# Side-chain replacements in a minibinder against an ASCH domain protein

The target, an ASCH domain-containing protein from Pseudomonadota: MIHRLKILPEYFEAVKQKVKRAEFRKNDRDFKVGDLLLLEEYDKTNNQYTGRFILVRITHVTDLADWAAGYVMLSIDNLSSGKALRVTKSNER

The starting design, a 63-residue minibinder: WDEKIADLSPEERKADRERLNNIILNILGHFIEKVKKGELSSEQIIENIKPLIQLIKQLKKQQ

Backbone model:
């Protein structure tokens, strides 16, 4: 299963550099070990995706019921990252 | 932070599909370059294809 999530620029950079290796998320999608997260960088000030992304795999799910009911900590391992540049070739009409 | 993608306008849905498609192309491009350089085992090729297939399925689901 693959889950698409928005991530703020400061957290995006930390995950890309493998300094941040966990995601704190509401468990509204039944996250499981082995699932993939597509983290898409989102600029909240401009209400826009920047185009940068990180694809990660969930390696562990920690239930946070004692501290934040309904939330989980997702341990992650980076698989791929990049920037989906808009390479529009005007060959198509 | 964890914003629901529910209630997207038609224009936002179109932009979302185009963005996902561009992400798929970016990942595919990196994958092709690694294959051309002979850097991937058969097992690694399968590992790189699985996420791409899931992304493609998600794009088709949004149609």
């Amino acid at each position: 299963m693959i889950h698409r999530l928005k991530i703020l620029p400061e957290y995006f950079e930390a995950v890309k550099q493998k300094v941040k290796r966990a995601e704190f998320r509401k468990n509204d999608r039944d996250f499981k070990v082995g699932d993939l997260l597509l983290l898409e960088e989102y600029d909240k000030t401009n209400n826009q995706y920047t185009g940068r992304f990180i694809l990660v795999r969930i390696t562990h799910v920690t239930d946070l019921a004692d501290w934040a009911a309904g939330y989980v900590m997702l341990s992650i391992d980076n698989l791929s990252s990049g920037k989906a540049l808009r390479v529009t070739k005007s060959n198509e009409r | 932070w964890d914003e629901k993608i529910a209630d997207l306008s038609p224009e936002e849905r179109k932009a979302d599909r185009e963005r996902l498609n561009n992400i798929i192309l970016n990942i595919l491009g990196h994958f092709i370059e690694k294959v051309k350089k002979g850097e991937l085992s058969s097992e690694q090729i399968i590992e790189n294809i699985k996420p791409l297939i899931q992304l493609i399925k998600q794009l088709k689901k949004q149609q």

The site is a surface of strands and neighbouring loops. Binder helix 1 lies against target L38 and F53 and reaches the charged R4 and E40. Helix 2 covers target I2 and L36, while the binder's N-terminal loop meets target K6, L8 and R25.

All structures and binding changes here are computed, not measured. Each candidate is built from, and compared with, the working design, the best one up to that point.

## 1. N21R and Q62E

For the N21R and Q62E variant, we expect stronger binding than the starting design's. Binder Q62, at the end of helix 2, only grazes target R4, whereas glutamate forms a salt bridge with it. Binder D16 also gains a backbone hydrogen bond to that arginine. Position 21 makes no lasting contact in either form, so the new charge pair is the likelier cause, though it is not tested alone. Both replacements carry forward.

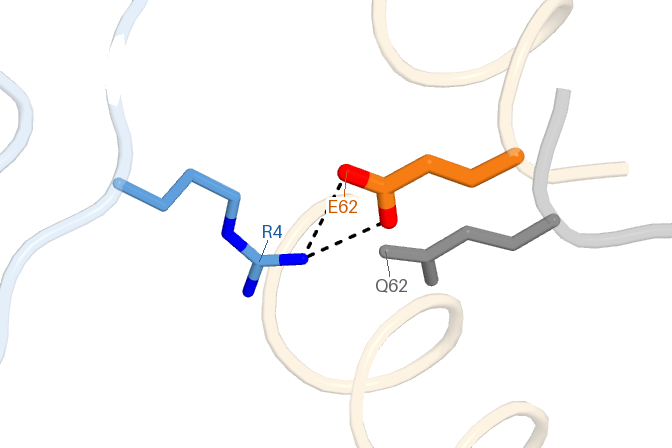
Q62E beside target R4, with the old side chain in gray, the new one in orange and the target in blue. Only one of the repeated predictions is pictured each time, with dashes for its possible hydrogen bonds; the discussion ignores those that don't recur across predictions.

## 2. D16S

With D16S, predicted binding rises. In the working design, this helix 1 aspartate holds target R4 only through a backbone hydrogen bond. Serine keeps that bond and adds one from its side chain, suggesting that a small hydroxyl fits here better than a carboxylate. The binder's loop also gains contacts, W1 with target K6 and K44, and K4 with target D28. S16 joins the working design.

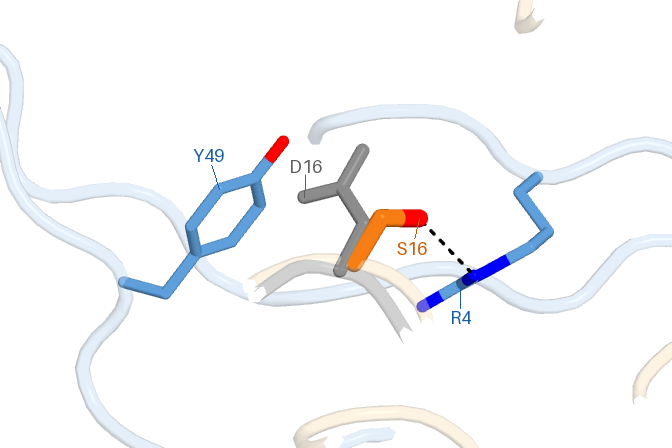
D16S with target R4 and Y49.

## 3. K4D and P51I

K4D and P51I yield a binder predicted to match the working design. Binder K4 rests on target D28 and hydrogen-bonds to its backbone; aspartate does neither, perhaps because the two acids repel. In helix 2, isoleucine brushes target L36, L55 and L79 much as proline does. Binder E47 gains a salt bridge to target R57 while binder D2 loses its bridge to target R25, so gains and losses may cancel. Neither replacement is kept.

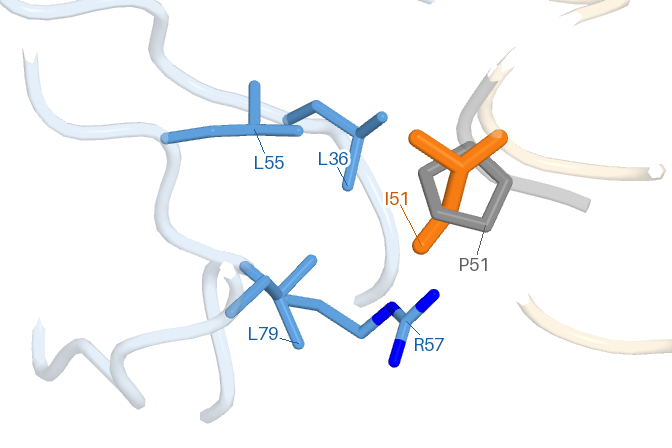
P51I with target L36, L55, R57 and L79.

## 4. N26T and I27L

The computed outcome of N26T and I27L is essentially no change in binding. Both helix 1 positions lie against target F53 before and after. Threonine gives up the asparagine's contact with target A84 and its hydrogen bond to the backbone of target K83. The aromatic ring appears to accept more than one set of similarly sized neighbours. The working design stays as it is.

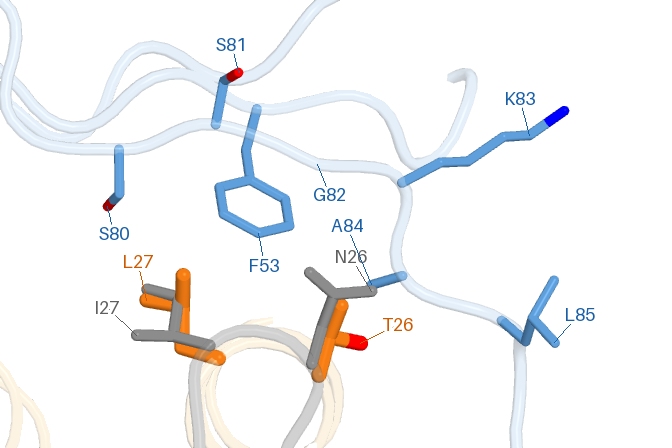
N26T and I27L with target F53 and the stretch from S80 to L85.

## 5. L20W and L55F

For the L20W and L55F variant, we expect far weaker binding than the working design's. Tryptophan at position 20 still lies against target R4. Phenylalanine at binder position 55 keeps target I2 but trades target L55 for L38. The binder's loop also loses packing against target Y42, K44 and D28. The larger rings may fit poorly where leucine sits, although their effects cannot be separated. Both are set aside.

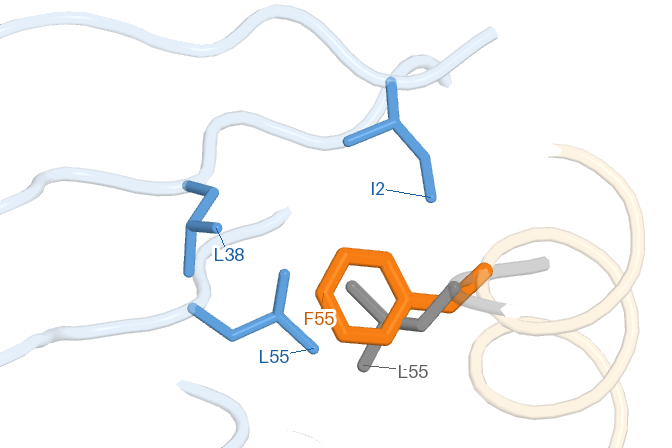
Binder L55F with target I2, L38 and L55.

## 6. Q58Y

With Q58Y, modelled binding drops sharply. The helix 2 glutamine only skims target I2, whereas tyrosine reaches target L38, F53 and A84 and hydrogen-bonds to E40. However, the binder shifts on the target, and its W1 loses contact with target K6 and Y42. Making room for the ring plausibly costs more across the interface than it earns locally. Q58 stays.

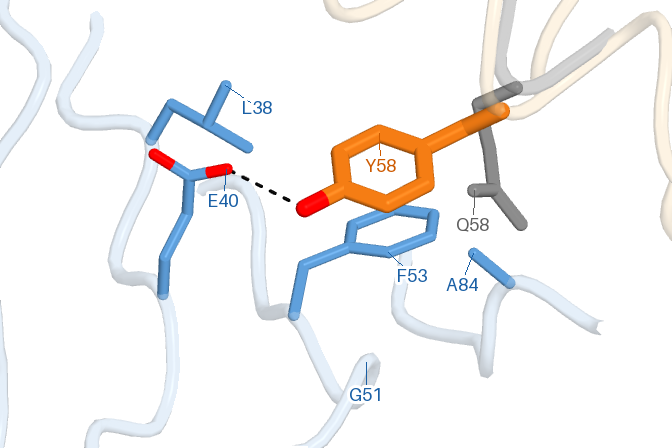
Q58Y with target L38, E40, F53 and A84, the old binder laid onto the new pose.

## 7. L55P

L55P yields a much looser predicted binder. Binder L55 sits against target I2 and L55, and proline retains only I2. The binder repositions, with its W1 leaving target K6 and L8 for R4. Proline lacks the amide hydrogen that a helix needs, so distortion of helix 2 is a likely cause, and a new salt bridge from binder K4 to target D28 does not compensate. The leucine is retained.

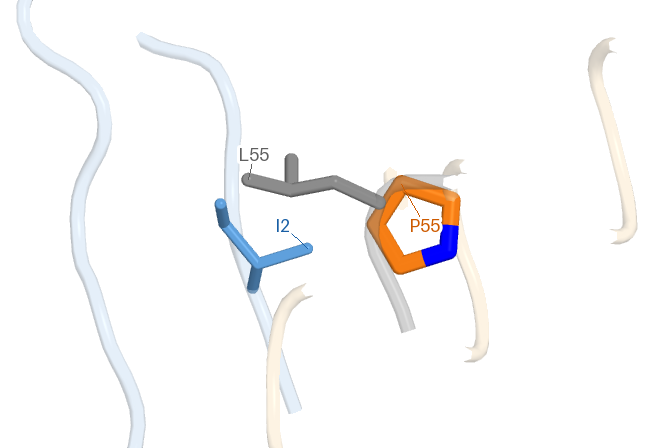
Binder L55P with target I2, the old binder superimposed on the new pose.

## 8. E3D and L20Q

The predicted outcome of E3D and L20Q is a large loss of binding. Beforehand, loop residue E3 lightly touches target R29, and binder L20 lies against target R4. The variant cannot be placed on the target with confidence, so there are no new contacts to explain the result. Losing the leucine's nonpolar surface is one possibility, but the shorter acid may also matter. Neither replacement is kept.

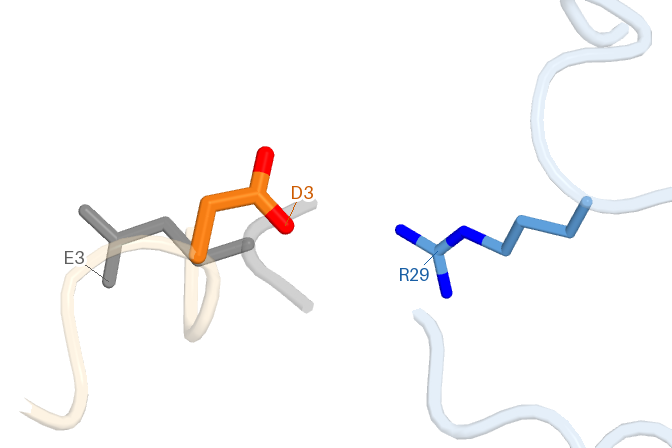
E3D with target R29.

## 9. D2I and N22Y

For the D2I and N22Y variant, we expect weaker binding than the working design's. Binder D2 forms a salt bridge with target R25 and hydrogen bonds with target K6 and R29. Isoleucine offers only packing, against target L5 and R29. On helix 1, tyrosine widens the contact at position 22 from target R86 to the whole A84 to V87 stretch. The lost polar anchoring probably outweighs that added surface, though neither replacement is isolated. Both are dropped.

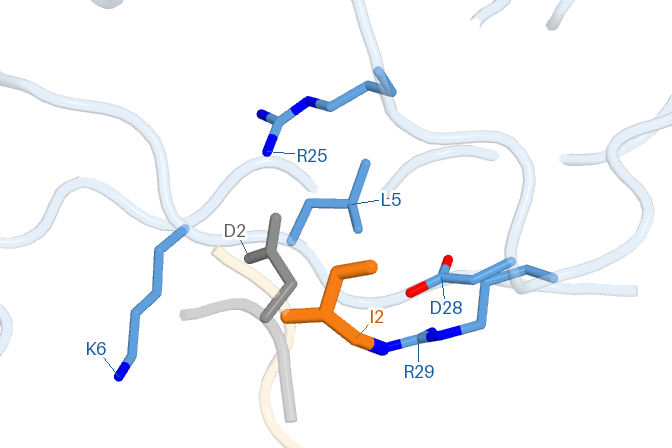
D2I with target L5, K6, R25, D28 and R29.

## 10. W1V and Q58V

With W1V and Q58V, computed binding falls. Binder W1 lies among target K6, L8, Y42 and K44, where valine finds no stable contact. Valine at position 58 settles against target I2, but nearby binder Q54 loses target L36, and binder L55 loses target L55. Either the loop or the altered seating of helix 2 could be responsible. The working design is unchanged.

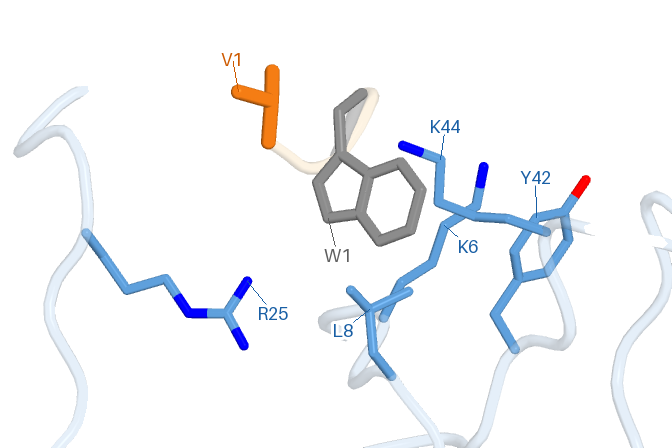
W1V with target K6, L8, R25, Y42 and K44.

## 11. S16D and N22D

S16D and N22D yield a looser binder in the prediction. Returning position 16 to aspartate removes the side-chain hydrogen bond to target R4. Aspartate at position 22 leaves target R86 to touch L85 and hydrogen-bond to the backbone of V87. The binder's loop also loses hydrogen bonds. The result agrees with the preference for serine in candidate 2, although N22D may contribute. Neither is carried forward.

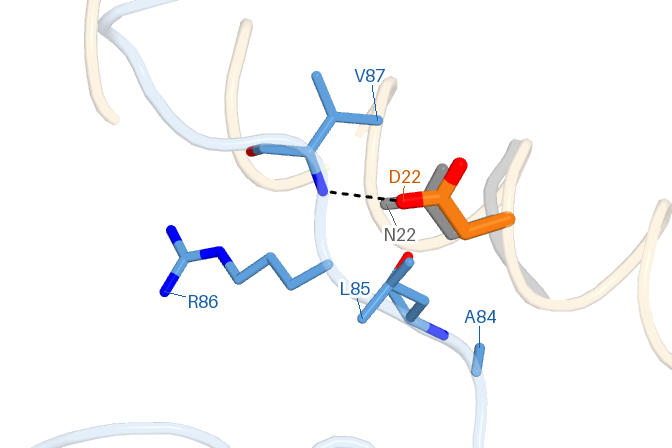
N22D with target A84, L85, R86 and V87.

## 12. G29D

The modelled outcome of G29D is no appreciable change in binding. Neither glycine nor aspartate at this helix 1 position holds a contact with the target, which probably explains the tolerance. Some contacts lapse elsewhere, including the hydrogen bond from binder R19 to target Y49, without evident cost. G29 stays.

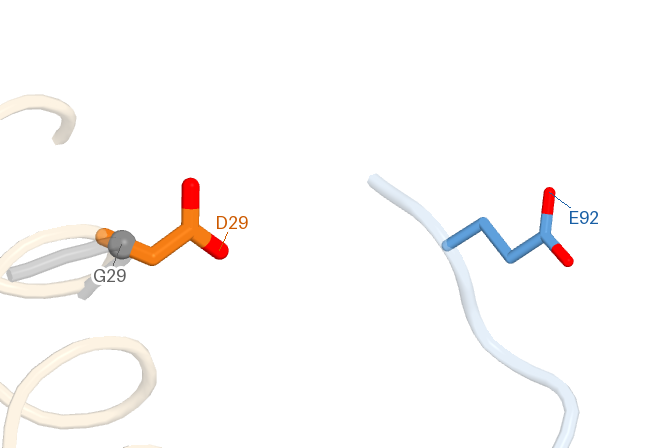
G29D with target E92.

## 13. W1D

For the W1D variant, we expect binding on par with the working design's. The tryptophan's packing against target K6, L8, Y42 and K44 gives way to a salt bridge with K44. A charge pair can apparently stand in for the large ring at this lysine-bearing edge. That also casts suspicion on Q58V in candidate 10, though valine at position 1 cannot form such a pair. W1D is not adopted.

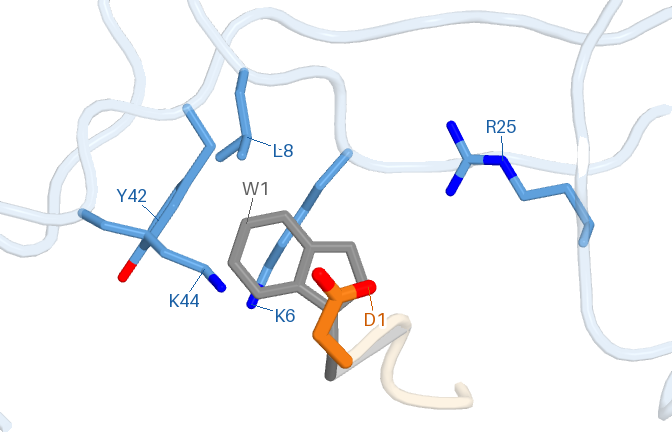
W1D with target K6, L8, R25, Y42 and K44.

## 14. W1N and H30Q

With W1N and H30Q, predicted binding rises. Asparagine sheds the tryptophan's packing but keeps the backbone hydrogen bond to target K6. On helix 1, H30 has no regular partner, whereas glutamine hydrogen-bonds to the backbone of target S81. Binder P51 also closes against target L79. The flexible amide at position 30 may supply the gain, but no variant tests it alone. Both replacements enter the working design.

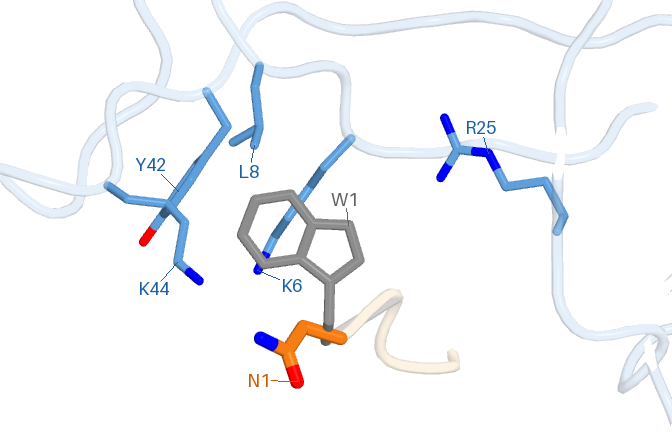
W1N with target K6, L8, R25, Y42 and K44.

## 15. N48D and Q54M

N48D and Q54M yield a binder computed to be equivalent to the working design. Position 48 in helix 2 has no persistent target contact either way. Methionine at position 54 keeps the glutamine's packing against target I2 and L36 and adds target M1. A long, flexible side chain seems to suffice here, polar or not. Neither replacement is kept.

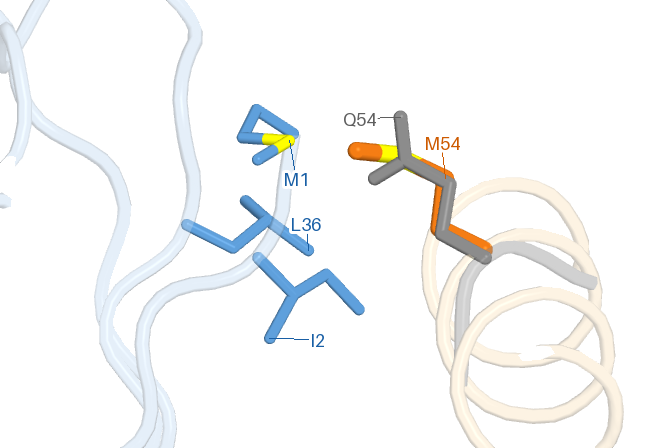
Q54M with target M1, I2 and L36.

## 16. R19V and R21K

The predicted outcome of R19V and R21K is a loss of binding. Binder R19 forms a salt bridge with target E40 and lies against Y49, despite the nearby positive charge of target R4. Valine gives up both interactions and touches target V87 instead. Position 21 stays positive and without a stable contact, so the loss of R19 is the likelier cause. Both arginines remain.

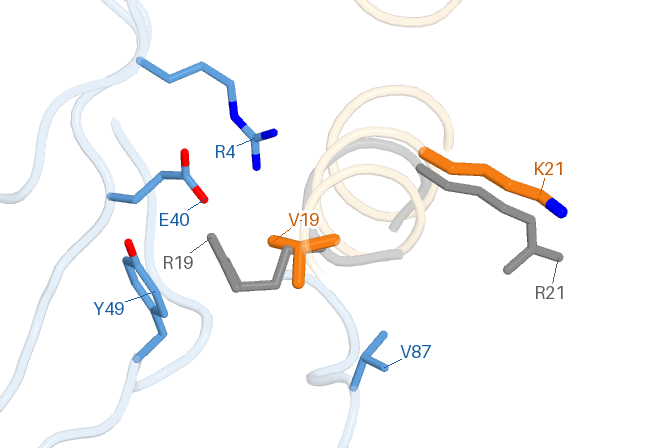
R19V and R21K with target R4, E40, Y49 and V87.

## The resulting design

The best design overall is candidate 14: NDEKIADLSPEERKASRERLRNIILNILGQFIEKVKKGELSSEQIIENIKPLIQLIKQLKKEQ

It carries W1N, D16S, N21R, H30Q and Q62E. Its interface is modelled with confidence, and its predicted binding is far better than the starting design's.

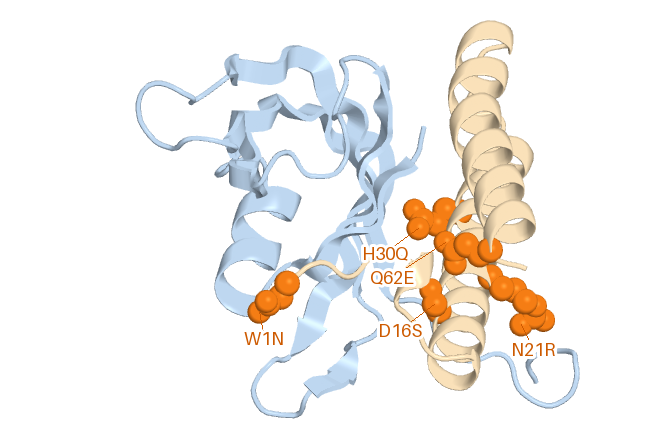
The whole final complex, with the target in pale blue, the binder in pale orange and side chains that differ from the start as orange spheres.

## What this target wants from a binder

The predictions favor surrounding target R4 with complementary binder side chains: a small hydroxyl at 16, leucine at 20 and an acid at 62. Next to these, they favor arginine at 19, long enough to reach target E40 and Y49.

On the nonpolar strands, they favor medium-sized aliphatic residues, with binder I23 and I27 over target F53 and binder L55 against target I2 and L55. Binder positions 26, 27 and 54 tolerate the similarly sized alternatives tried.

At the edges, the favored contacts are polar: binder D2 pairs with target R25, and binder Q30 reaches the backbone of target S81. Position 1 does not need a ring, as aspartate and asparagine are both accommodated.

The predictions argue against proline at binder position 55 and tyrosine at 58, each of which moves the binder. On the less direct evidence of paired replacements, they also disfavor tryptophan or glutamine at 20, phenylalanine at 55, and nonpolar substitutes for D2 or R19. Added local contact appears to be worth little when it unsettles the rest of the interface.